# Fitting a helical minibinder to a potassium transporter subunit

How can a small bundle of helices hold on to an exposed face of β-strands? It has to cover the oily side chains there without stranding nearby charges and backbone groups away from water. The target here is a Bacillales K+ transporter subunit that is peripherally bound to the cytoplasmic membrane. All structures and binding effects are model predictions, so experiments might show something different.

Target sequence: MQKSYAVFGLGQFGGSLVKAFHAKGAEVLGIDKSEEKVNEYSTYATYTICANAVDEKTLKQIGIRNIDHAFVSFGDDIEASILTSLLLIEMGVPKVWTKAQNDYHQKVLHKIGVHRIIHPEKDMAKRIASHITSEKMIDFVELSPNYSIVEIVATKKLDKRSLGDIDVRANFGCNIVGIKRDGHFIIAPSADDMIYENDILIVIGQNKDIETFEKKGD

Starting binder, 91 residues: SKQEEMEKLIKEMAEELYKAMKEQSATLIIKAAQFFFYLLNKFKEQGGTVEDFVDLVYEKAEEVVEERGDEVKDKFFQFINILVETAKALQ

Predicted complex (target, then binder):
Amino acid sequence: MQKSYAVFGLGQFGGSLVKAFHAKGAEVLGIDKSEEKVNEYSTYATYTICANAVDEKTLKQIGIRNIDHAFVSFGDDIEASILTSLLLIEMGVPKVWTKAQNDYHQKVLHKIGVHRIIHPEKDMAKRIASHITSEKMIDFVELSPNYSIVEIVATKKLDKRSLGDIDVRANFGCNIVGIKRDGHFIIAPSADDMIYENDILIVIGQNKDIETFEKKGD
Amino acid sequence: SKQEEMEKLIKEMAEELYKAMKEQSATLIIKAAQFFFYLLNKFKEQGGTVEDFVDLVYEKAEEVVEERGDEVKDKFFQFINILVETAKALQ
């Protein structure tokens, strides 16, 4: 059964999300109070609706009960965010995702039962800070929004273990593409290749998977 | 055409990877990985699938080996396999 998506608020995050759903071939409904924003995203969304206020009547007219995931991303309008989120929950949308503007907004969203609270800027800032300040991460190259290639210093926990023994792909979802040791480089290491403490591991994968590998390799 | 340009770019990526294998250069490996995922994302934006992209990568990689010899063939394909596995895991 094909999933259907709705995005309320077509600002930077909401608009990017509509484009991302479109690129995946998903049916997505875009809602914003600005005719300019609605027109801007009309070629990406399956449908766009210009609505100044969101109420139960409007939600019924757009067929919201057929929506599997609803994303609420109103920029500076915290009141509209809370109201829309609450209505979506009360109308039985299975997954409501709401962008929080601040800690107070998050507290209210949590209290009313939003299924997922999103902090795009805060989460990215935490990711960047974690990568830059990690003693184990020497270098970081973003390949795409979700994918990176990273140089990680092997700690004692990994010392004298083979790649096959660790099985990074199966256990962490990322791949070791190279090992730098004493000025030498082992390209595309095999399961039999050994890791020693202070080796520089070149790791590729999703950002979250790399972070997990780094933390558990402590 | 867009298809012909994409195939040319995929072959250029494979050539850079082959060069990286011969030179044993971490810098070139990172550049080749960047190029691979840039092209994958561009291919998907044009409506292509990961599976179709992977097929083209292997096709062009075979062409590179035929043209440049098989000196580093095993390592070359081992690295491609790592990139492909990463791309598939991220679907």

Every substitution is in the binder, and each trial is built on and compared with the best design so far.

## Trial 1

Problem: What happens in helix 2 with A to M at position 26, I to M at position 30 and A to Y at position 33?

Solution: Computed binding goes down. Neither this variant nor the start can be placed reliably on the target, so no contacts explain the drop.

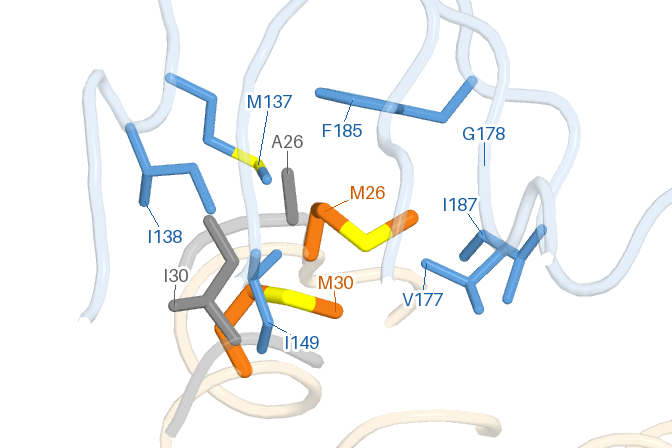
I to M at position 30 and A to M at position 26, with old side chains gray, new ones orange and target residues, including V177, F185 and I187, blue. Each close-up shows one of several predicted models, with close polar atoms joined by dashes; only those that persist from model to model count as bonds in the text.

## Trial 2

Problem: How does the binder fare with Q to I at position 24, T to F at position 86 and L to N at position 90?

Solution: It ranks about level, and the start is retained. The variant does take a definite position, with loop residue I24 against target F185 and I187. In helix 4, F86 meets target Y147, N175, I204 and G205, and N90 also reaches Y147. Plausible contacts alone do not guarantee a higher rank.

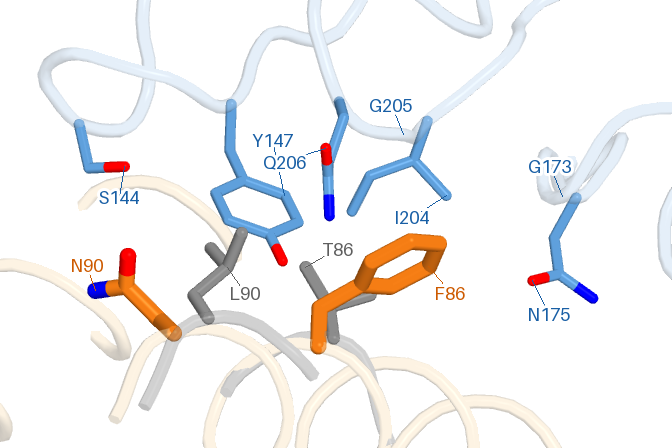
T to F at position 86 and L to N at position 90, with target Y147, N175 and I204.

## Trial 3

Problem: What follows from I to W at position 29, E to W at position 85 and T to I at position 86?

Solution: The calculation disfavors the variant. Helices 2 and 4 gain hydrophobic bulk, but no dependable binding arrangement emerges to interpret.

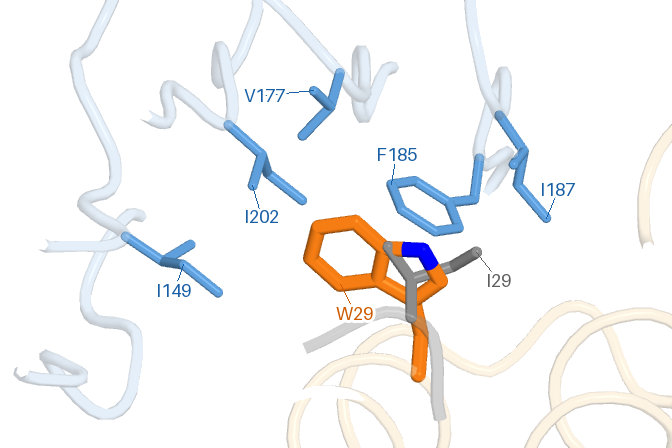
I to W at position 29, with target V177, F185 and I187.

## Trial 4

Problem: What about A to L at position 33, K to E at position 75 and Q to F at position 78?

Solution: Computed binding is essentially unchanged. With a larger side chain in helix 2, plus a reversed charge and a new ring in helix 4, the binder's placement remains uncertain. The start stays.

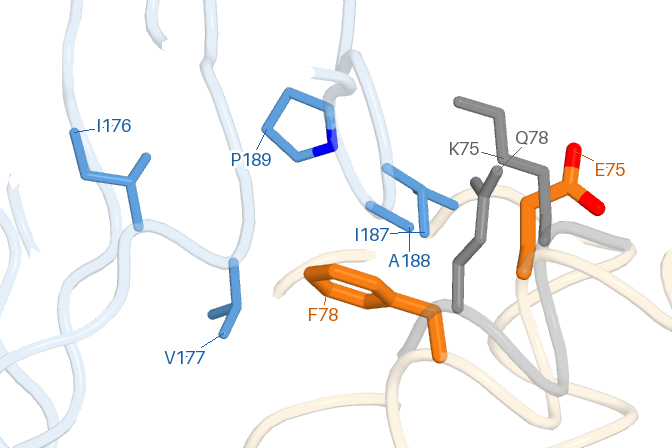
K to E at position 75 and Q to F at position 78, with target I187, A188 and P189.

## Trial 5

Problem: How do A to L at position 26 and I to F at position 82 affect the prediction?

Solution: The variant ranks lower. Both side chains, in helices 2 and 4 respectively, grow larger, but without trustworthy contacts the cause is unknown.

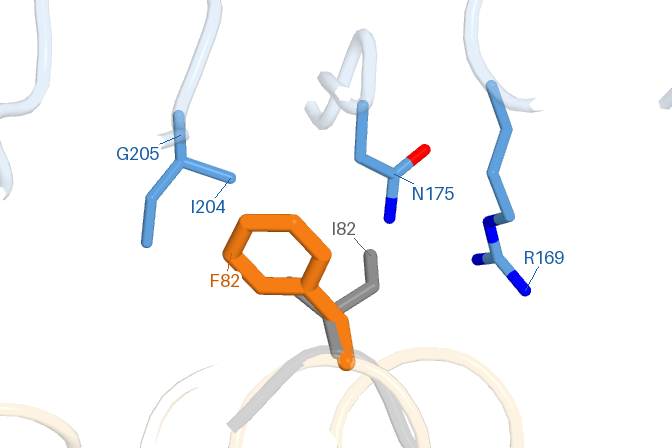
I to F at position 82, with target R169, N175 and I204.

## Trial 6

Problem: What comes of Q to N at position 34 with E to I at position 85?

Solution: This is a poorer predicted binder. An amide side chain shortens in helix 2 and helix 4 loses a negative charge, but the complex is too uncertain to blame either.

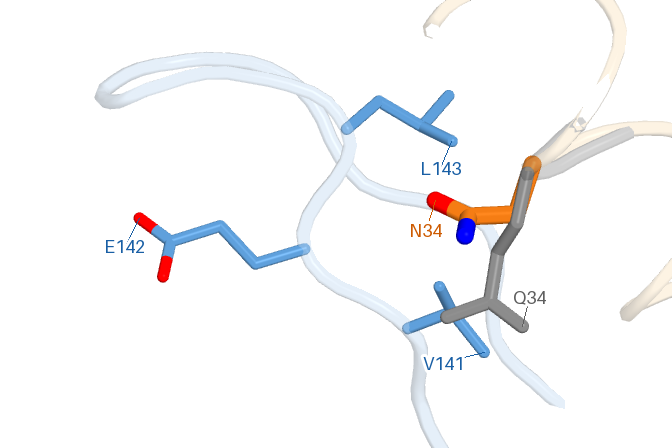
Q to N at position 34, with target V141, E142 and L143.

## Trial 7

Problem: What is the effect of Q to L at position 34, K to A at position 75 and E to S at position 85?

Solution: The variant comes out behind in the prediction, leaving the start as the best design so far. An amide and two charges disappear, and again there is no reliable interface to inspect.

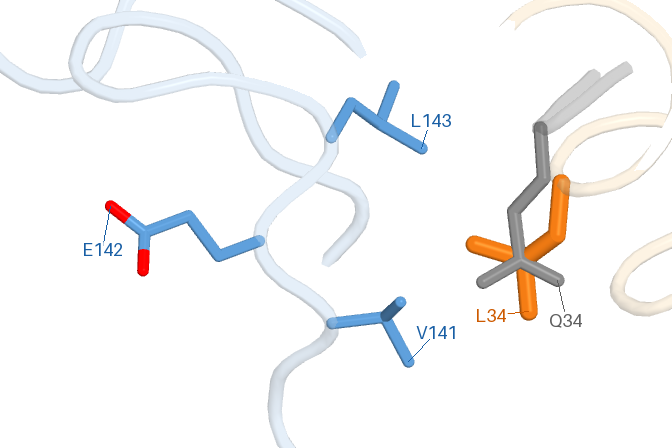
Q to L at position 34, with target V141, E142 and L143.

## Trial 8

Problem: Where do L to F at position 40 and E to D at position 85 leave the design?

Solution: It roughly ties with the start in the prediction and is not kept. The binder now docks in a defined way, with D85 in helix 4 forming a salt bridge to target R169. F40 in helix 2 finds no lasting partner on the target.

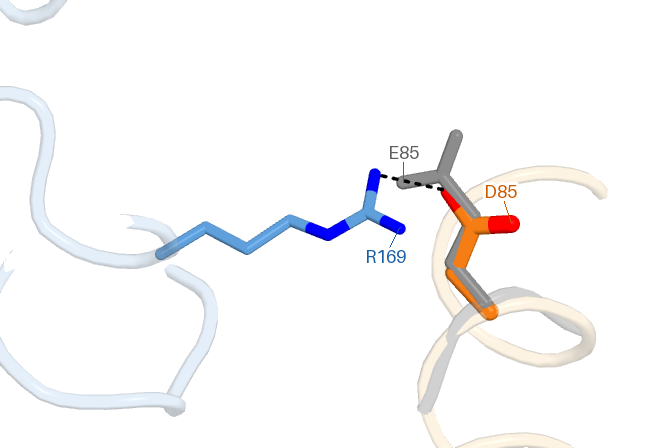
E to D at position 85, with target R169.

## Trial 9

Problem: What happens with K to E at position 19 and L to M at position 90?

Solution: Computed binding goes up sharply, and both substitutions are carried forward. The previously unsettled binder takes a clear position, with M90 in helix 4 against target Y147. Methionine's flexible, sulfur-containing side chain may suit that aromatic ring. E19 in helix 1 makes no consistent target contact, but its reversed charge could act indirectly, so neither substitution earns sole credit.

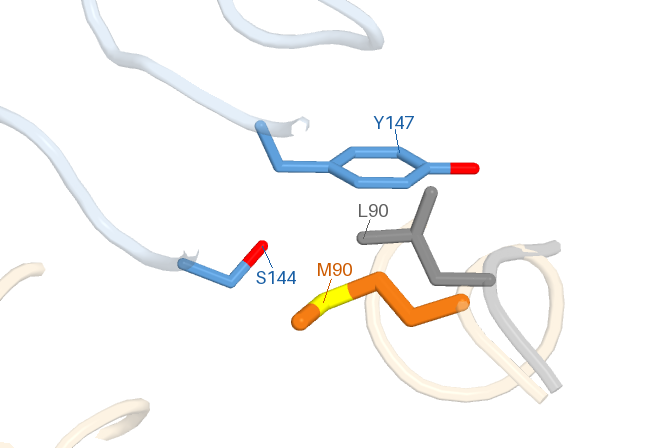
L to M at position 90, with target S144 and Y147.

## Trial 10

Problem: How does the design respond to I to T at position 29 and E to D at position 85?

Solution: It ranks lower and is set aside. T29 in helix 2 lies against target F185 and I187, as isoleucine does, but offers less nonpolar surface. D85 keeps the salt bridge to target R169 while losing glutamate's packing against it. Either change might contribute.

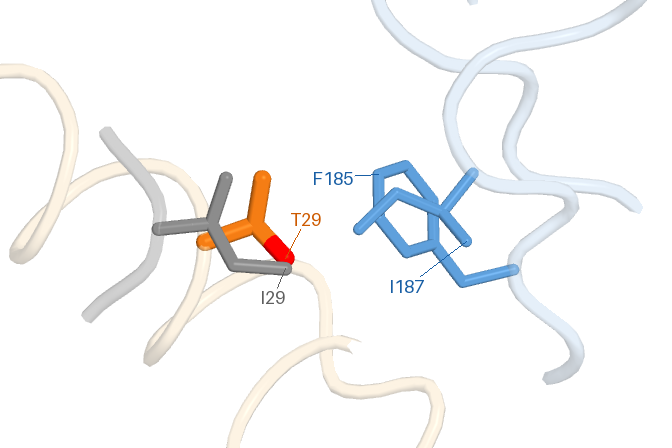
I to T at position 29, with target F185 and I187.

## Trial 11

Problem: What follows from F to H at position 37 and E to R at position 85?

Solution: The calculation strongly disfavors the pair, and the binder loses its defined placement. Beforehand, F37 in helix 2 covers target L143 and I204, and E85 pairs with target R169. Polar histidine probably suits that oily patch less well, and arginine may repel R169, though the two effects are not separated.

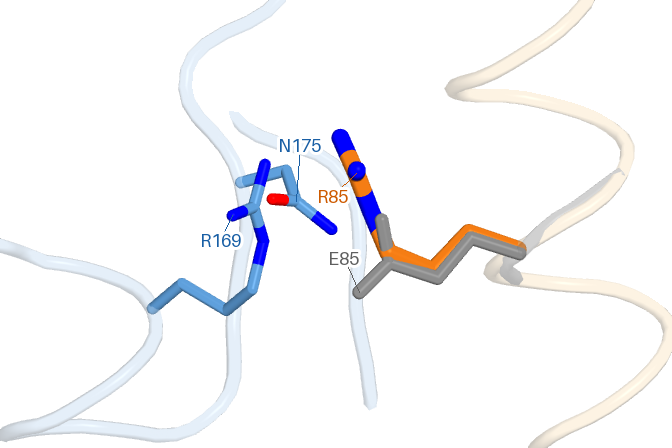
E to R at position 85, with target R169 and N175.

## Trial 12

Problem: What comes of M to Q at position 21, E to K at position 45 and K to A at position 75?

Solution: The result is a far poorer predicted binder. Q21 in helix 1 preserves methionine's contact with target I187, though with a polar side chain. In helix 2, K45 forfeits glutamate's salt bridge to target K95. In helix 4, A75 only grazes target A188, whereas lysine hydrogen-bonds to the target backbone at I187 and A188. These lost polar links plausibly contribute.

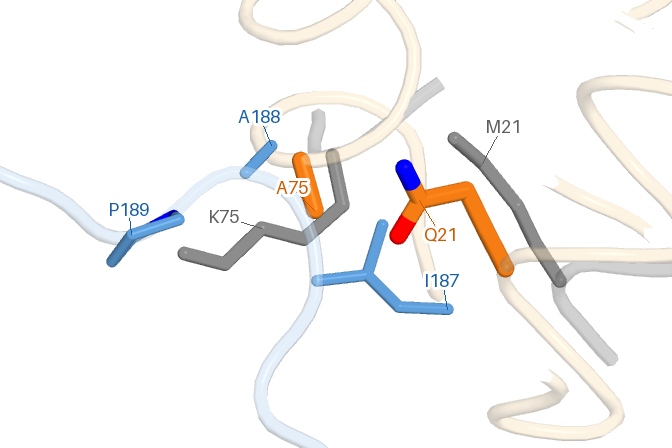
K to A at position 75 and M to Q at position 21, with target I187, A188 and P189.

## Trial 13

Problem: What about S to N at position 25 with M to L at position 90?

Solution: Computed binding goes down. In the loop, N25 loses serine's faint contact with target F185, while L90 still meets target Y147 and adds Q206. Elsewhere, binder A26, E85 and T86 stop packing against target K180, R169 and Y147, respectively. Binder F79 gains contact with target A188, and T86 hydrogen-bonds to target N175. This suggests a shifted fit and agrees with a preference for M90, without isolating it.

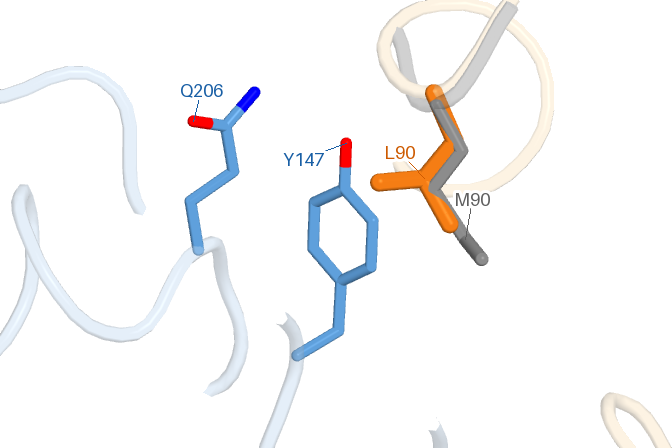
M to L at position 90, with target Y147 and Q206.

## Trial 14

Problem: How does the binder fare with M to A at position 21, I to T at position 29 and E to D at position 85?

Solution: It comes out ahead in the prediction and becomes the best design so far. A21 only brushes target I187, where methionine rests against it, but binder Q24 and K75 now pack there, and Q24 hydrogen-bonds to its backbone. T29 retains target F185 and I187. D85 keeps both the packing and the salt bridge with target R169, adding a hydrogen bond to target N175.

Only A21 distinguishes this variant from trial 10, so it makes the difference in this background, perhaps by leaving its neighbors room to approach.

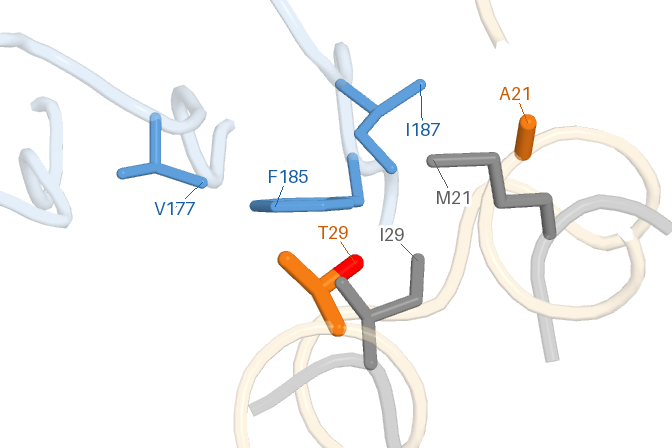
I to T at position 29 and M to A at position 21, with target V177, F185 and I187.

## Trial 15

Problem: What is the effect of N to G at position 41 and Q to A at position 78?

Solution: The variant ranks higher, and both substitutions are kept. G41 in helix 2 gives up asparagine's marginal contact with target L143, while A78 in helix 4 skims target A188 just as glutamine does. These contacts do not explain the gain.

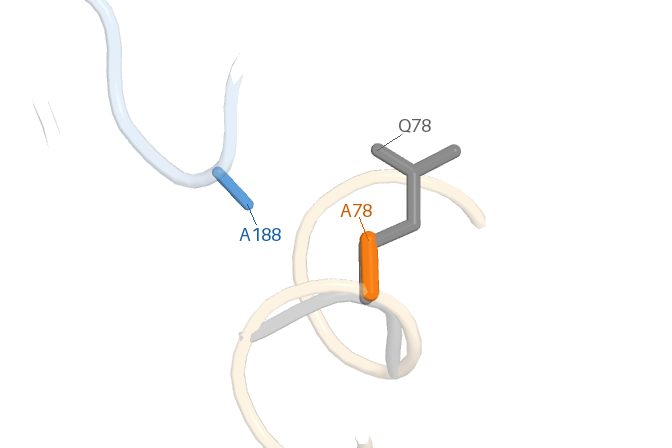
Q to A at position 78, with target A188.

## What does this target want from a binder?

The best design overall comes from trial 15 and is a far better predicted binder than the start. It carries E19, A21, T29, G41, A78, D85 and M90.

Final sequence: SKQEEMEKLIKEMAEELYEAAKEQSATLTIKAAQFFFYLLGKFKEQGGTVEDFVDLVYEKAEEVVEERGDEVKDKFFAFINILVDTAKAMQ

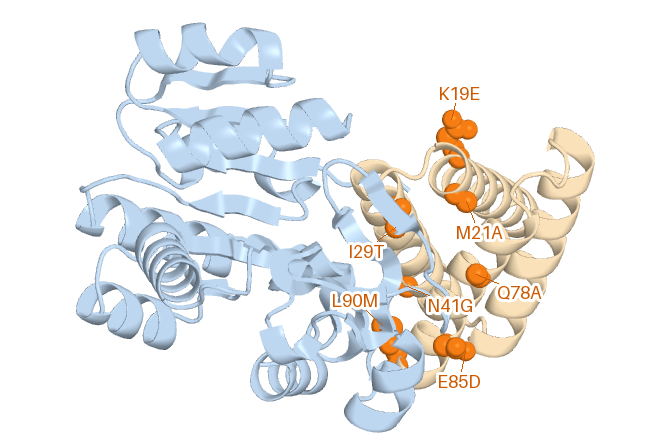
The whole final complex, with the target pale blue, the binder pale orange and side chains that differ from the start as orange spheres.

The predictions favor a largely nonpolar cover for the target's strands. From binder helix 2, A26 and T29 meet target F185, I30 meets I202, and aromatic F37 spans L143 and I204. From helix 4, F79 and I82 share target V177, while T86 and flexible M90 rest against target Y147.

Around this cover, the favored designs supply polar partners. Binder Q24 and K75 hydrogen-bond to the target backbone around I187, the backbone of binder A89 hydrogen-bonds to target Y147, and an acid at position 85 pairs with target R169. Small residues are favored at position 21 alongside T29 and D85, and at positions 41 and 78 as a pair.

The predictions argue most strongly against a polar residue at position 37 combined with a positive charge at 85, and against removing K75 and E45 while making position 21 polar. Both warnings come from grouped substitutions. Simply adding hydrophobic bulk to the starting binder brings no predicted gain in the combinations tried.